Nanobody design against a phage ABA sandwich domain-containing protein

The binder covers a surface formed by helices, strands and loops of a phage ABA sandwich domain-containing protein from Desulfovibrionaceae. Nonpolar side chains lie among polar and charged ones, beside a stretch of backbone available for hydrogen bonding.

Target: MSELIIEDLEKQLDEFFGAELPDRALQDVNVALQVAEMVKCKGYSFQMEDLCRRSMDESMWRASFSKDGEDFYVDDARAAVAVCAAVVKALG

Starting nanobody: QVQLQESGGGLVQAGGSLRLSCVASGRSISSDAMVWFRQAPGKERKFVAAIYDGGTIYAESVKGRFTISRDNAKNTVHLQMNSLKPEDTAVYYCHSYDQGSGRFYWGKGTQVTVSS

Computed backbone of the complex, before any changes:
């Protein structure tokens, strides 16, 4: 079982992107999608699914990156976190 | 209250085009990440395209064929779907994330059926 800790993810994102990392990527899905596009430019395919299709107040997001037959995905209730954690998994 | 209403779906032959619209009421969507999802029978809702502050992103299966756009003056997001294939058949849902409240909003969906 792995818990997604924002401070750890921020550190890892900084290691990959440095000054190019936009502010608030883990808090703002607009920014998380910008980061996903940066990863797509490295040759990854991006996919996102809502696994809890019946709840308006709850979601479980699956964000995925794939390259060269390898799949990297993360599930999290927070959409920006799922995207960014999948980035870390894919680039790590 | 906040409502998203999709329109523009229908039956179309493969190779054809449709333009979907999602009109929001009850709040401005100008600063939201606006997303189209689609759901085939018995499957999860899957990402199609998103428009966010500064850009757009597409699922690989629709890239080059679909174009998402936003008209903030009309509080509307559009999905232009060209070169449609039978595998694009699904209910298409408009989705927004309200950063102020932290709530997600879904439209009721519009059916797109692409015949071979």

Numbering is sequential along each chain and follows no antibody scheme. Every structure and outcome here expresses a computed view of the interface, not a laboratory measurement.

At the start, binder framework residues Arg45 and Phe47 form backbone hydrogen bonds with target Asp50 and Met48, while the binding loops (CDRs) mainly meet the helical surface. Each step alters the best design so far.

Step 1. Binder Ile57, in CDR2, rests against target Ala36, Lys40 and Phe46. In which direction does I57V shift affinity?

Result: Downward; predicted affinity drops, and the starting design stays. No reliable binding arrangement emerges, so it is only an inference that valine is too short for this patch.

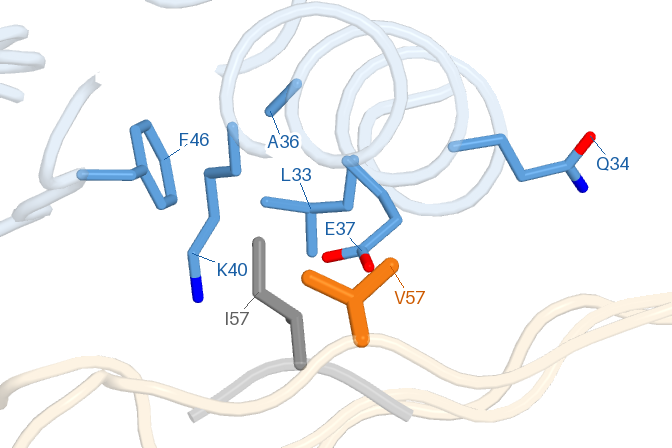
I57V near target Ala36, Lys40 and Phe46, with the old side chain gray, the new one orange and target residues blue. Each close-up shows one of several predicted models, with close polar atoms joined by dashes; only those that persist from model to model count as bonds in the text.

Step 2. I57L changes the same residue, while F104H replaces a CDR3 ring lying against target Trp61. How does the pair affect the thermodynamic favourability of binding?

Result: It is predicted to rise, and both changes carry forward. Leu57 keeps target Lys40 and Phe46 and trades Ala36 for Glu37, while His104 still meets Trp61. Leucine may fit better, but neither change can be credited alone.

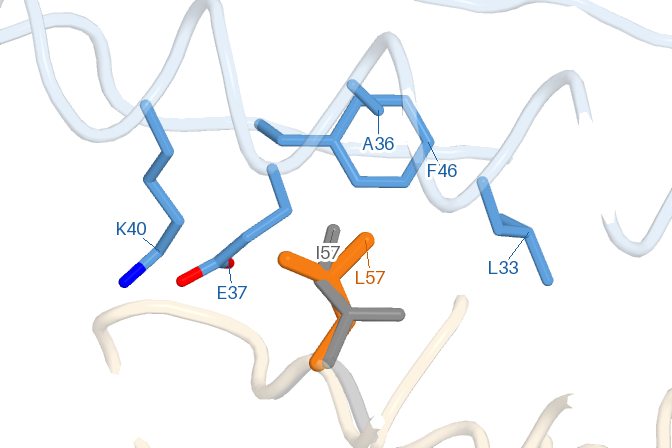
I57L near target Glu37, Lys40 and Phe46.

Step 3. The backbone of binder Asp53 (CDR2) hydrogen-bonds to target Asn30 and Gln34, and binder Tyr97 (CDR3) touches target Val29. Is binding gained or reduced with D53S and Y97D?

Result: Reduced, the prediction says. Ser53 holds target Asn30 but not Gln34, Asp97 still touches Val29, and binder His104 leaves Trp61. A carboxylate beside nonpolar valine may be costly, though either change could be responsible.

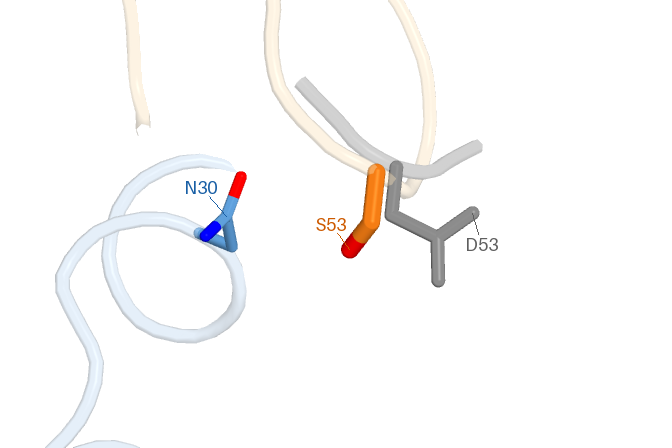
D53S beside target Asn30.

Step 4. Binder Asp32, in CDR1, only grazes target Asn30. Does D32I strengthen or weaken the complex?

Result: It strengthens the modelled complex and is kept. Ile32 also just grazes Asn30, so its own contacts do not explain the gain. Elsewhere, binder Glu44 and Glu60 settle against target Asp50 and Ser45, while some contacts with target Val29 and Asn30 disappear.

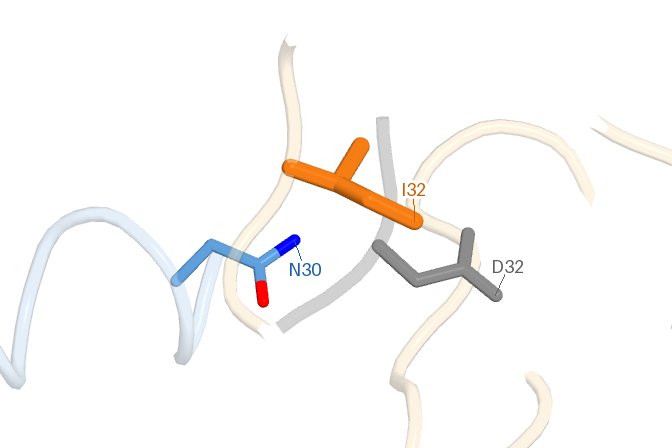
D32I beside target Asn30.

Step 5. Binder Thr56, in CDR2, hardly reaches target Glu37. Does T56R damage the interface?

Result: No, binding is predicted to hold, though the change is not adopted. Arginine forms no salt bridge with Glu37, suggesting that a nearby opposite charge is not enough.

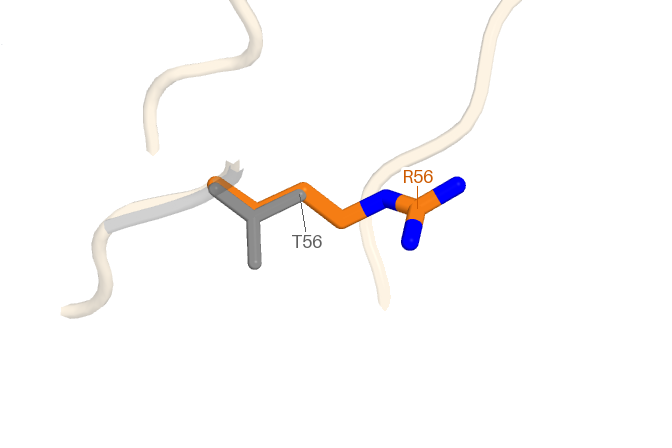
T56R, with no target residue close enough to draw.

Step 6. Binder Tyr52, in CDR2, lies against target Gln34. Which way does Y52F move affinity?

Result: Sharply upward in the prediction, and the change carries forward. Phe52 contacts target Leu33, Gln34 and Glu37, while binder Ile32 and Leu57 gain contact with target Asn30 and Ala36. Removing the hydroxyl probably lets the ring nestle against the helix without burying a polar group.

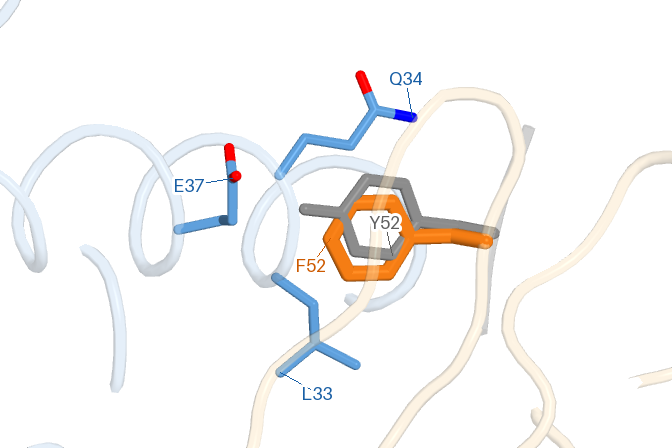
Y52F near target Leu33, Gln34 and Glu37.

Step 7. Binder Tyr97 now touches target Asp28 and Val29, and its backbone hydrogen-bonds to Asn30. What does Y97H do to the favourability of binding?

Result: Computed favourability falls steeply. His97 only brushes Val29, and binder Ile32 and Leu57 lose contacts too. The smaller, more polar ring apparently cannot fill tyrosine's place.

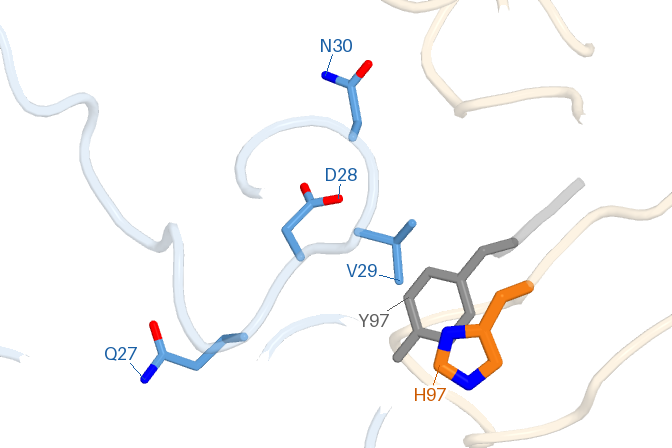
Y97H near target Asp28, Val29 and Asn30.

Step 8. Binder Ile32 touches target Asn30, and binder Gln99 (CDR3) touches target Asp28. Do I32D and Q99E add to binding or reduce it?

Result: They greatly reduce predicted binding. Glu99 gains a salt bridge to target Arg24, but Asp32 has no lasting contact, and binder Ala33 and Tyr97 lose their hydrogen bonds to Asn30. Reversing step 4 plausibly hurts, as may placing a negative charge against Asp28.

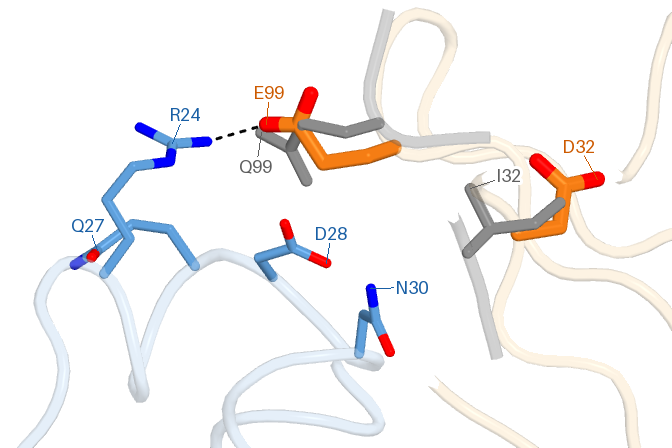
Q99E and I32D near target Arg24, Asp28 and Asn30.

Step 9. In CDR3, His95 skims target Trp61, while Tyr97 meets target Asp28, Val29 and Asn30. Do H95M and Y97F make the complex stronger or weaker?

Result: Weaker, as modelled. Both new residues contact Trp61, and Phe97 also touches target Val29 and Ala79 but gives up Asp28 and Asn30. The added nonpolar contact may not repay those losses.

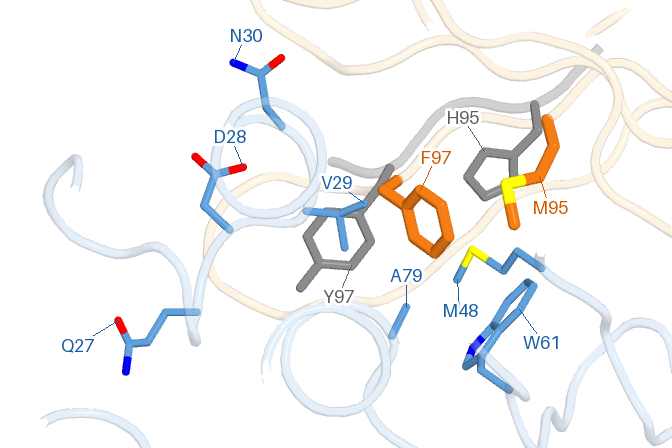
Y97F and H95M near target Val29, Trp61 and Ala79.

Step 10. Binder Thr56 sits at the fringe of target Glu37 and Lys40. Does T56G harm the interface?

Result: No, expected binding is about the same, and threonine stays. The Gly56 backbone hydrogen-bonds to Glu37 without clear benefit, and the side chain here seems dispensable.

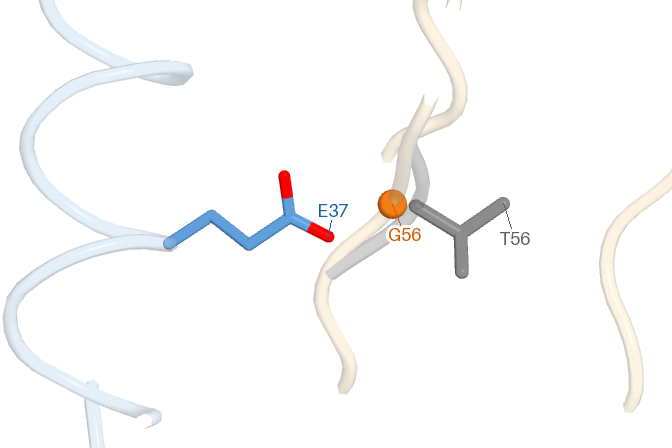
T56G beside target Glu37.

Step 11. Binder His104 leans on target Trp61. In which direction does H104A shift affinity?

Result: Predicted affinity drops a long way. Ala104 makes no stable contact, and new contacts from binder His95 and Gln99 do not compensate. A methyl group is probably too short to reach the tryptophan.

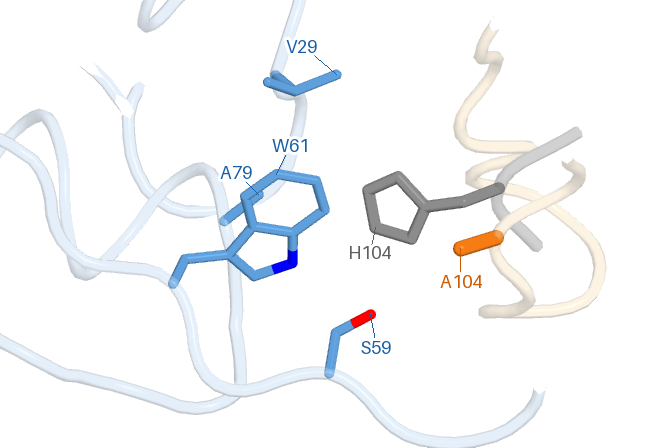
H104A near target Val29 and Trp61.

Step 12. Binder Ala33, in CDR1, touches target Asn30 and hydrogen-bonds to it through the backbone. How does A33Q affect the favourability of binding?

Result: It goes down in the prediction. Gln33 still touches Asn30 but loses the hydrogen bond, and binder Ile32 loses its contact there. The longer side chain may push the loop away.

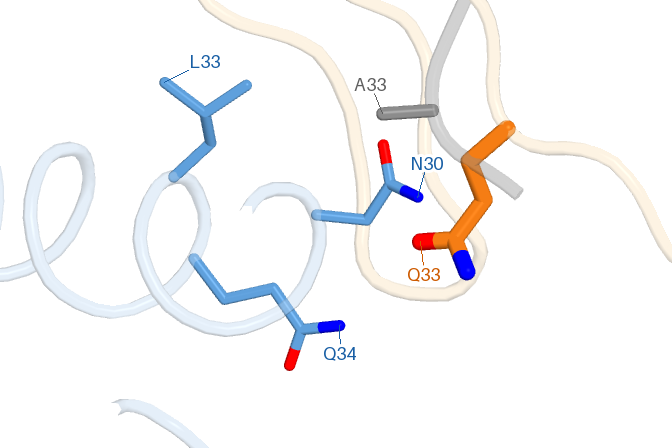
A33Q near target Asn30, Leu33 and Gln34.

Step 13. A33Y replaces the same alanine beside target Asn30. Is binding gained or reduced?

Result: Modelled binding is much reduced. Tyr33 touches Asn30 without the hydrogen bond, and binder Phe52 loses target Leu33. Tyrosine faring worse than glutamine suggests that space is limited.

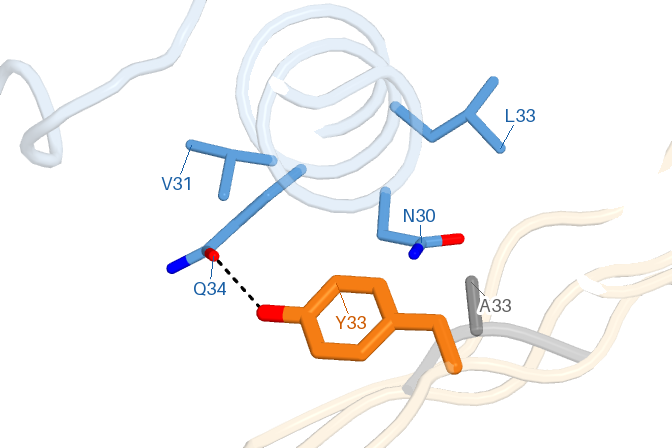
A33Y near target Asn30, Leu33 and Gln34.

Step 14. Binder Ala59, in CDR2, makes glancing contact with target Phe46 and Gln47. Does A59W strengthen or weaken the complex?

Result: It is predicted to do neither, so alanine stays. Trp59 rests on Gln47, but this contact with a polar residue seems to add little.

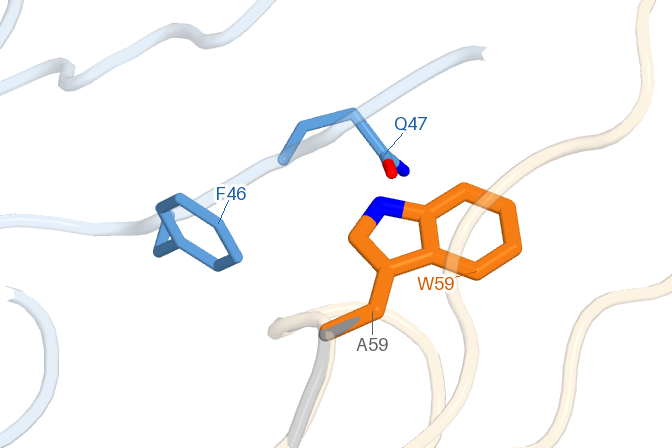
A59W near target Phe46 and Gln47.

Step 15. Binder Phe52 covers target Leu33, Gln34 and Glu37, and binder Leu57 covers target Ala36, Glu37, Lys40 and Phe46. Do F52G and L57F damage the interface?

Result: Yes, predicted binding suffers badly. The variant cannot be placed on the target with confidence, so its contacts are unknown. Glycine may leave a gap, phenylalanine may crowd its site, or both.

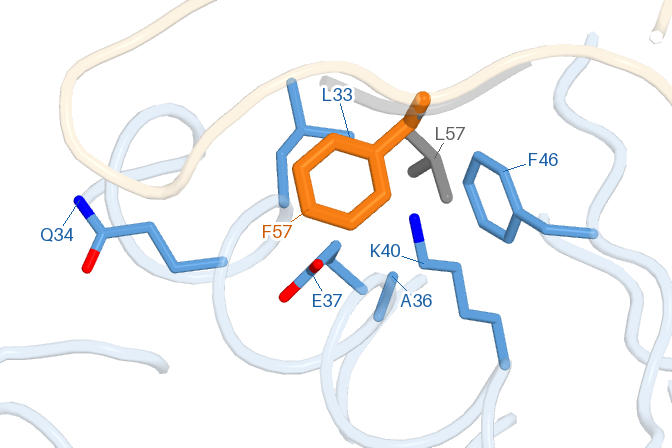
L57F, with the variant laid onto the earlier design's pose, near target Ala36, Glu37, Lys40 and Phe46.

Step 16. Binder Ile32 meets target Asn30, and binder Leu57 meets the patch around target Lys40 and Phe46. Which way do I32H and L57T move affinity?

Result: Far downward, as computed. His32 finds no steady partner, while Thr57 hydrogen-bonds to target Glu37 and Lys40 in place of leucine's packing. Polar bonds may be a poor substitute here, though the two changes are not separated.

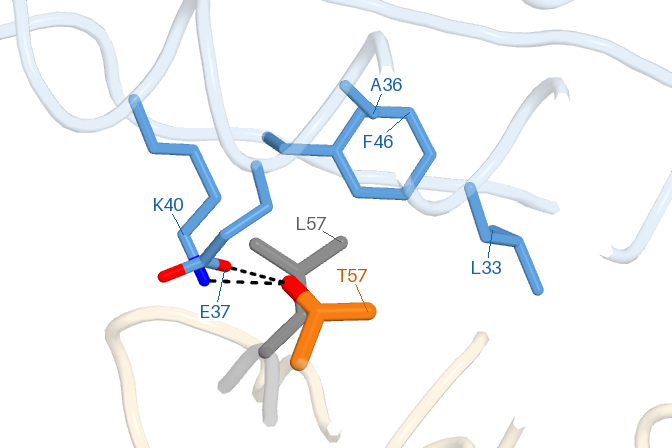
L57T near target Glu37, Lys40 and Phe46.

Step 17. Binder Ala59 lies at the edge of target Phe46 and Gln47. How does A59V affect the favourability of binding?

Result: Predicted favourability is essentially unaffected, and the change is not kept. Val59 also scarcely reaches those residues, consistent with a tolerant position on the rim.

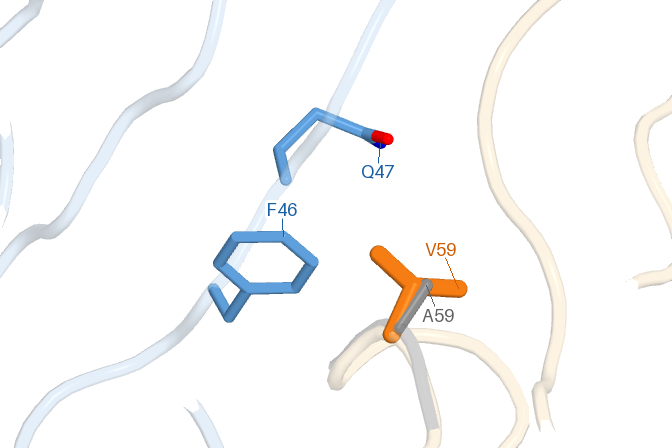
A59V near target Phe46 and Gln47.

The best design overall comes from step 6 and carries D32I, Y52F, I57L and F104H. It is predicted to bind far better than the start, with a confidently modelled interface.

Final nanobody: QVQLQESGGGLVQAGGSLRLSCVASGRSISSIAMVWFRQAPGKERKFVAAIFDGGTLYAESVKGRFTISRDNAKNTVHLQMNSLKPEDTAVYYCHSYDQGSGRHYWGKGTQVTVSS

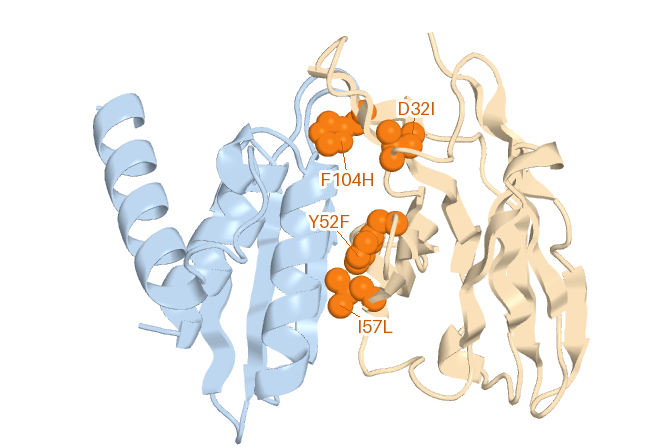
The whole final complex, with the target pale blue, the binder pale orange and side chains that differ from the start as orange spheres.

The predictions favor nonpolar binder side chains along the target's helical surface: phenylalanine at 52, leucine at 57 and isoleucine at 32. Around target Asn30, they favor a small alanine at binder position 33 and tyrosine at 97, both making backbone hydrogen bonds. Target Trp61 appears to need a ring at binder position 104, alongside framework Phe37 and Trp106, while binder Arg45 and Phe47 pair with the target's strand backbone.

Binder positions 56 and 59 tolerate the replacements tried but offer no predicted gain. The predictions argue against bulk at 33, shorter side chains at 57 or 104, replacing Tyr97, and giving up close packing for an added hydrogen bond or salt bridge.